The target is the protein component of ribonuclease P from Sphingomonadales.

Target sequence: MTDDRHAAGLTPAAFPFAPISIARIKVRRDFLAANSGIRVPMPPFILLVKPTALGVPRAGFTVTKRIGNAVARNRAKRRLREVARLAMPGLAVPSADHIFIARPQEAELPFEELLAMTVKALEKAQKKVAAA

Starting minibinder sequence: QEEEISDAILRVLYHFIELGSEFPYYEPDSTPEERRERRRVEREMRRLLRKYSKAELERMYARLAQ

Computed backbone of the complex, before any changes:
């Protein structure tokens, strides 16, 4: 059974806006290269930010081994993808790769708190990039 | 008398308005519980859009940027 977009109050006509899409990091080399970038540790995840020449922000998602079984790991990645989809359009570091590494504490946070930590992490990353 | 609004929600909402973007869809494999969690945040954003004008939301956001 699929859930859909007919939830109350969700009408595209009220917001004549284009869909948001954040490009995904697909290549293992680029995930590894982000380890040399800016590191922003937060209780539920670690954010890595590596400036690139691509001209667009990208996102990648992974987990530490301590997250548990495949169900727990997939849930952690889904929740991080959703908060990134909300926060990155306005707060991503331009022309940079962003890797979100879920930590075990992620599972303990309500979604709104995870979103607040994501916003805070992206703001810290912007400041660190500007300071470099 | 102003209600308290989450800073994170304002930052996200304001940027959606400025970027001209739709609210995001759900992840394809999300569970009903995960969708309820996300839907709470989405409902709050839509409530704020109905309650406040764009100018009011911009003033609220400007206070956060200080």
């Amino acid at each position: 059974m699929t859930d859909d977009r007919h939830a109350a109050g969700l009408t595209p006509a009220a917001f004549p806006f284009a869909p948001i899409s954040i490009a995904r990091i697909k290549v293992r080399r680029d995930f590894l290269a982000a380890n040399s970038g800016i590191r922003v540790p937060m209780p539920p995840f670690i954010l890595l930010v590596k400036p690139t020449a691509l001209g667009v922000p990208r996102a990648g998602f992974t987990v530490t081994k301590r997250i548990g079984n495949a169900v727990a790991r997939n849930r952690a990645k889904r929740r991080l993808r959703e908060v990134a989809r909300l926060a990155m359009p306005g707060l991503a570091v331009p022309s940079a790769d962003h890797i979100f590494i879920a930590r075990p504490q992620e599972a303990e946070l309500p979604f709104e708190e995870l979103l607040a930590m994501t916003v805070k992490a992206l703001e810290k990353a912007q400041k660190k990039v500007a300071a470099a | 008398q102003e209600e308290e609004i989450s800073d994170a929600i304002l930052r996200v909402l304001y940027h959606f308005i400025e970027l001209g973007s739709e609210f995001p869809y759900y992840e394809p494999d999300s569970t009903p519980e995960e969708r309820r969690e996300r839907r709470r945040v989405e409902r709050e954003m839509r409530r704020l859009l109905r309650k406040y004008s764009k100018a009011e939301l911009e003033r609220m956001y400007a206070r956060l940027a200080q």

All structures and outcomes here come from computation, not from experiment.

## Mutant 1: S21L

S21L is predicted to be highly favorable for binding. In the binder's loop, S21 rests against target I20. Leucine keeps that contact and also reaches target P89, so the larger nonpolar side chain probably covers this hydrophobic patch better. Elsewhere, binder L49 gains a contact with target L10. This mutant becomes the parent sequence.

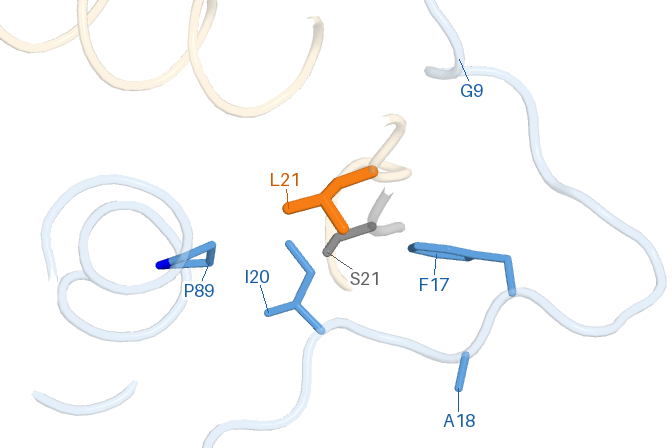
S21L, with the old side chain in gray, the new one in orange, and target G9, F17, A18, I20 and P89 in blue. Only one of the repeated predictions is pictured each time, with dashes for its possible hydrogen bonds; a bond that most other predictions lack is treated as absent in the text.

## Mutant 2: Y25D

With Y25D introduced, the computed affinity holds about steady. Both tyrosine and aspartate at this loop position make a backbone hydrogen bond to target R85, which may be why the side chain matters little. The mutation is not kept.

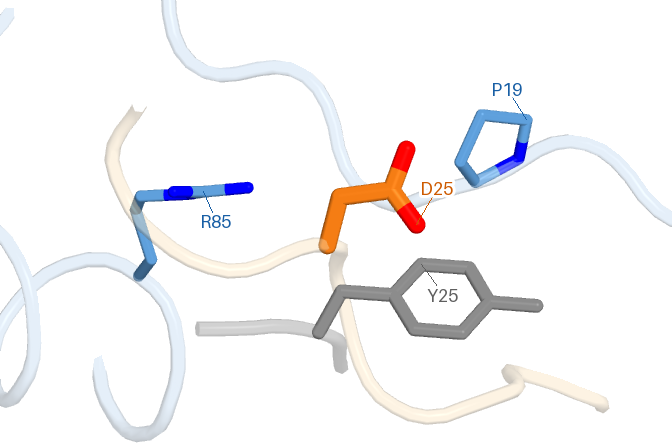
Y25D beside target P19 and R85.

## Mutant 3: R11Y and L21V

Once R11Y and L21V are introduced, the modelled interaction weakens sharply. In binder helix 1, Y11 lies against target L91, V119 and E123 but lacks arginine's salt bridge to E123. In the loop, the shorter V21 loses hold of target I20 and P89. Binder H15 and L49 also part from target L91 and L10, respectively. Either mutation could be responsible, and neither is kept.

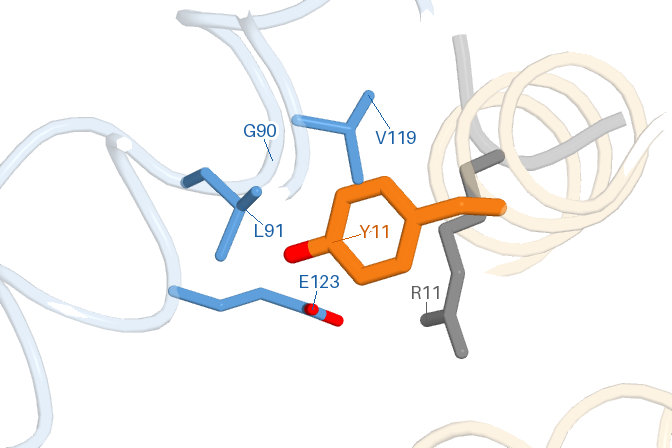
R11Y with target G90, L91, V119 and E123.

## Mutant 4: Y26H and R40M

Y26H with R40M is predicted to render the binder far less potent at binding than the parent sequence. Loop residue Y26 grazes target E82 and R85, and histidine grazes only R85. In helix 2, M40 loses arginine's marginal contact with target E112. Binder S6 and I9 pick up target E112, and binder R38 settles against target E82, while binder P24 leaves target R85. These mixed changes do not clearly explain so large a drop.

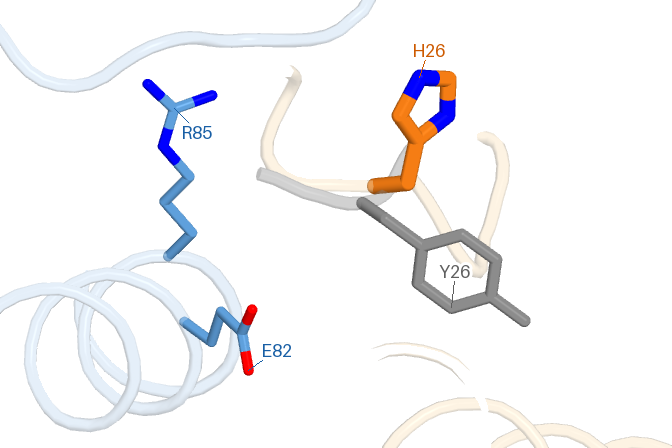
Y26H near target E82 and R85.

## Mutant 5: V41I and R46A

According to the model, V41I with R46A likely diminishes binding greatly. In helix 2 of the parent sequence, V41 sits against target F111 and E112, while R46 has no stable target partner. The mutant cannot be placed reliably on the target. Isoleucine may crowd a snug site, or R46 may support the binder's own fold, but the two effects cannot be separated.

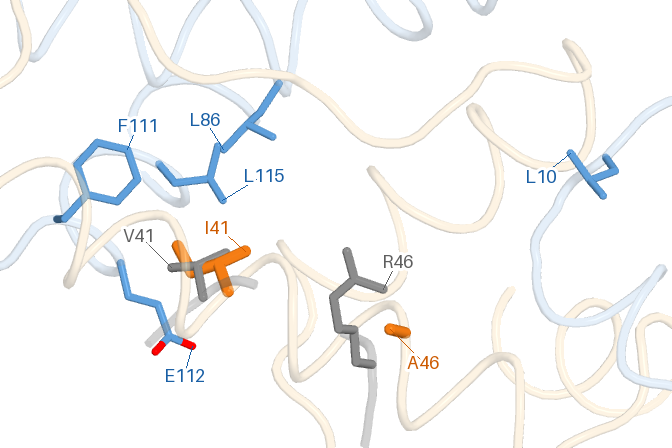
V41I and R46A with target L10, L86, F111, E112 and L115.

## Mutant 6: R11F

R11F is computed to be strongly unfavorable for binding. Phenylalanine cannot replace the salt bridge between binder R11 and target E123, and no dependable bound structure emerges. As with the earlier tyrosine, a ring replaces a positive charge, and this single mutation suggests that the charge matters.

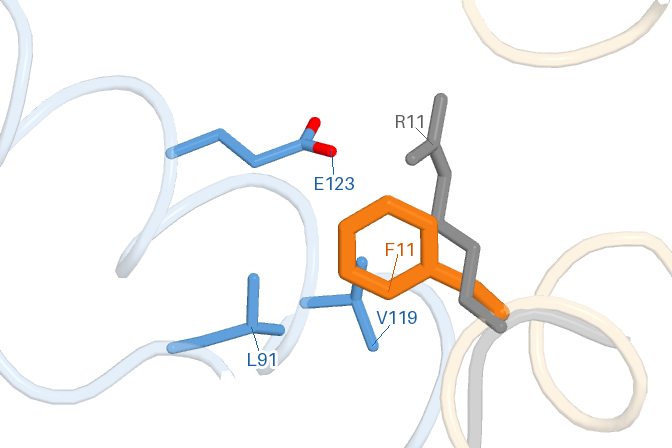
R11F beside target L91, V119 and E123.

## Mutant 7: H15L

With H15L introduced, the predicted affinity falls steeply. H15, in binder helix 1, lies against target G90 and L91, whereas the mutant's placement is uncertain. A flat, polar ring may suit the exposed backbone around a glycine better than a branched aliphatic group does.

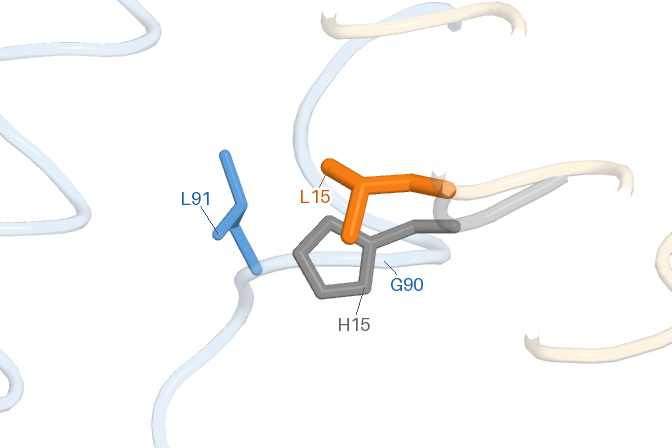
H15L with target G90 and L91.

## Mutant 8: L21I and D29L

Once the loop mutations L21I and D29L are introduced, the interaction is expected to weaken greatly. I21 keeps target I20 but misses P89, and L29 gives up aspartate's faint contact with target R78. The binder shifts, separating its A8 from target V119 and its V41 from target E112, and breaking its Y25 backbone hydrogen bond to target R85. Leucine's shape may matter at position 21, although D29L could also account for the result.

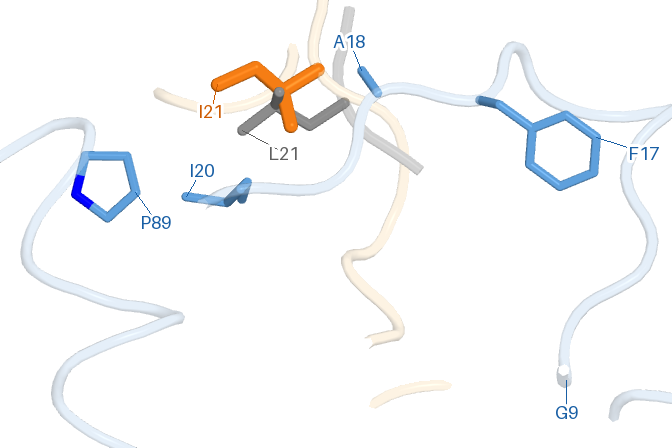
L21I among target G9, F17, A18, I20 and P89.

## Mutant 9: I17Q and E33Y

I17Q with E33Y may, by prediction, make the binder much less potent at binding than the parent sequence. Beforehand, I17 in helix 1 only brushes target A8, and E33 in helix 2 makes no lasting target contact. Afterwards, the model settles on no clear complex. The contacts do not explain this, though an effect on the binder's fold is possible.

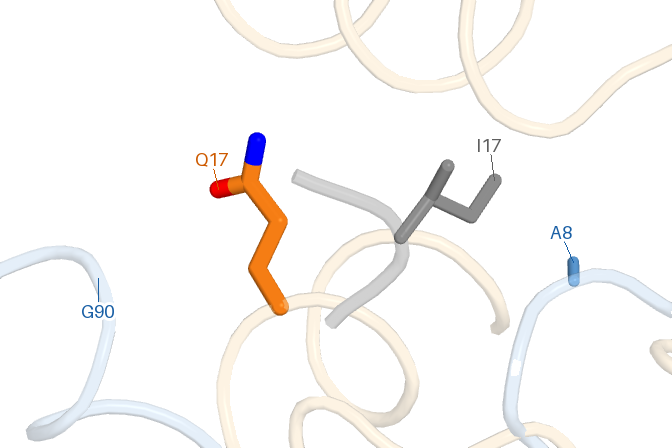
I17Q, laid onto the parent sequence's pose, with target A8 and G90.

## Mutant 10: I9L

From what the model says, I9L likely diminishes binding. Leucine loses the light touch that I9, in helix 1, has on target L115, while binder R40 gains a salt bridge to target E112. These small changes leave the decline largely unexplained.

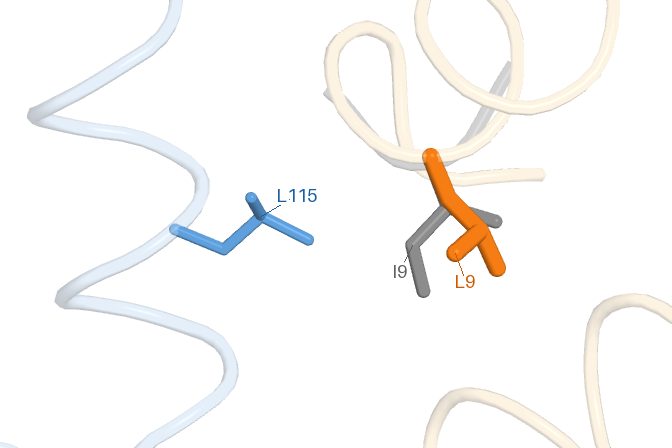
I9L next to target L115.

## Mutant 11: V41N

V41N is predicted to be very unfavorable for binding. Asparagine stays against target F111 but trades valine's packing with target E112 for a hydrogen bond to target E82. The binder moves: its I9 meets target E112, and its P24 gains target P89 and a backbone hydrogen bond to target R85. However, binder V12, F16 and L19 lose target L115, L86 and P89, respectively. The new bonds apparently do not repay the lost hydrophobic packing.

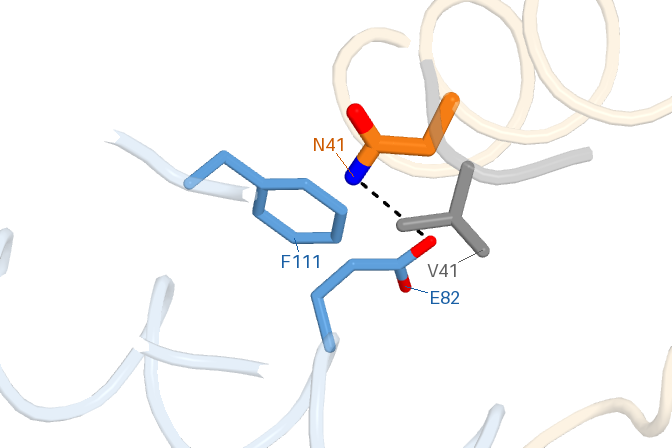
V41N with target E82 and F111, the old binder laid onto the new pose.

## Mutant 12: E34A

With E34A introduced, the modelled affinity drops markedly. E34, in binder helix 2, forms salt bridges with target R75 and R78. Alanine has neither the charge nor the reach for them, and the mutant has no well-defined placement, suggesting that this glutamate anchors the helix.

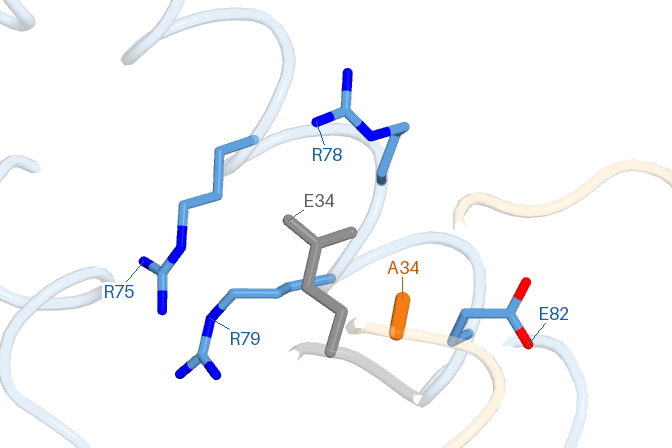
E34A with target R75, R78, R79 and E82.

## Mutant 13: E27K

Once E27K is introduced, the computed interaction weakens severely. Loop residue E27 forms salt bridges with target R81 and R85 and a backbone hydrogen bond to target E82. Lysine loses these and puts a positive charge beside target R85, where repulsion is likely. Binder P24 and L49 also lose target R85 and L10, respectively.

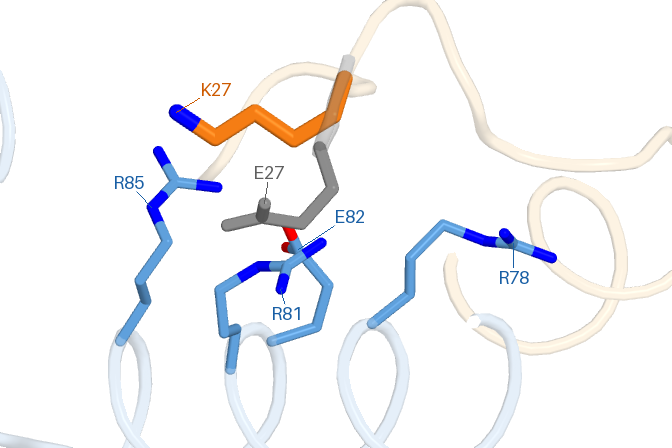
E27K among target R78, R81, E82 and R85.

## Mutant 14: V12W

V12W is expected to leave the binder far less potent at binding than the parent sequence. V12, in helix 1, nestles against target L86 and L115. With tryptophan there is no trustworthy bound arrangement, plausibly because the large ring does not fit between the helices.

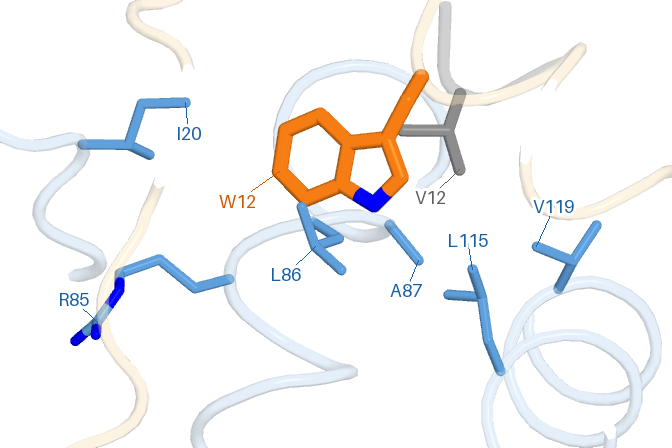
V12W, laid onto the parent sequence's pose, with target I20, R85, L86, A87, L115 and V119.

## Mutant 15: R11K

The model indicates that R11K likely enhances binding. Like arginine, lysine lies against target E123 and forms the salt bridge that the aromatic replacements cannot. Binder E22 also gains a main-chain hydrogen bond with target A18. The local contacts do not show why lysine outperforms arginine. R11K joins S21L in the parent sequence.

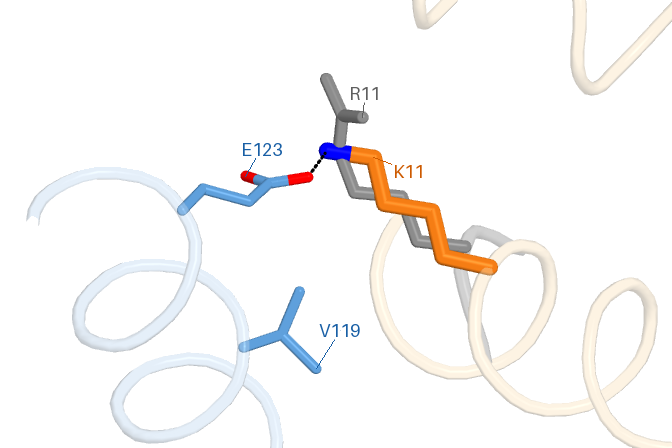
R11K beside target V119 and E123.

## Mutant 16: F16R and L21S

F16R with L21S is computed to be highly unfavorable for binding. In the parent sequence, F16 in helix 1 covers target I20 and L86, and L21 covers target A18, I20 and P89. The mutant yields no reliable complex. Both mutations put polar groups on a nonpolar patch, and since L21S undoes an earlier gain, the cost of F16R alone is unknown.

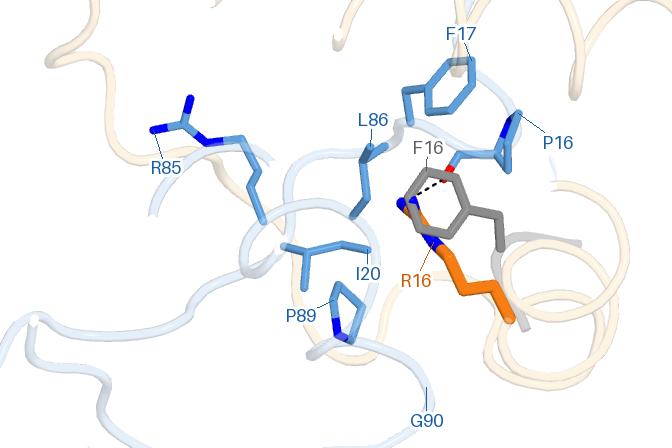
F16R with target P16, F17, I20, R85, L86, P89 and G90.

## Mutant 17: R40K and E44R

With R40K and E44R introduced, the predicted affinity rises. In the parent sequence, neither helix 2 position holds a consistent target contact. Now R44 forms a salt bridge with target E112, which K40 just grazes. The binder shifts, pairing its E4 with target K120 and setting its I5 against target E112 and E113. Binder L21 and E22 lose target A18, and binder E37 loses its salt bridge to target R79. The charge reversal near an acidic residue plausibly helps, but neither mutation is tested alone. Both are kept.

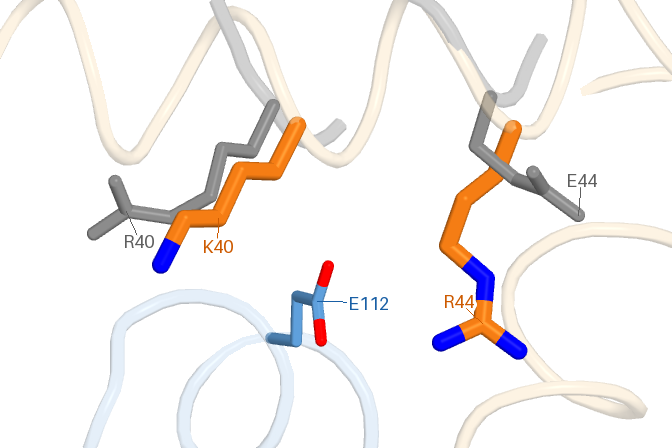
R40K and E44R with target E112.

## The resulting design

The best design carries S21L, R11K, R40K and E44R. It is predicted to bind far better than the starting sequence, and its interface is modelled with confidence.

Final sequence: QEEEISDAILKVLYHFIELGLEFPYYEPDSTPEERRERRKVERRMRRLLRKYSKAELERMYARLAQ

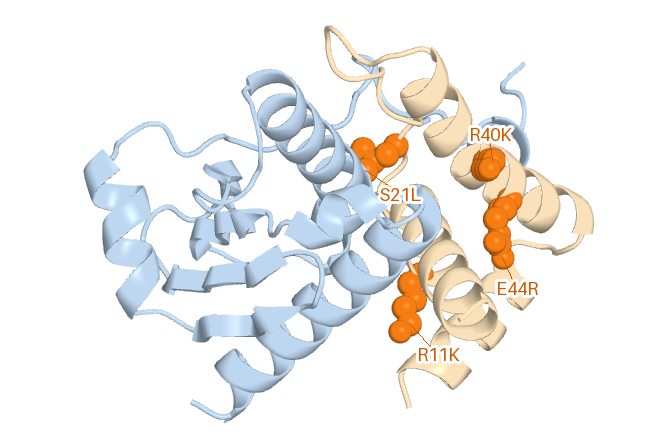
The whole final complex, with the target in pale blue, the binder in pale orange, and side chains that differ from the start as orange spheres.

## What the target wants

The predictions favor a closely fitted, largely nonpolar center. Binder A8 meets target A116 and V119, a compact V12 meets target L86, and histidine at 15 covers target G90 and L91. Binder F16, L19 and L21 spread over target I20, L86 and P89, with leucine clearly preferred to serine at 21. In helix 2, valine at 41 suits the site at target F111, E112 and L115.

Around this center, they favor complementary charges: glutamate at binder 27 for target R24, R81 and R85, glutamate at 34 for target R75 and R78, and a positive residue, preferably lysine, at 11 for target E123. Binder R44 facing target E112 is favored in combination with K40. Binder E4 and R38 pair with target K120 and E82, respectively, but are untested.

The predictions argue against an aromatic ring at binder position 11, great bulk at 12, leucine at 9 or 15, asparagine at 41, and removing or reversing the negative charges that face the target's arginines.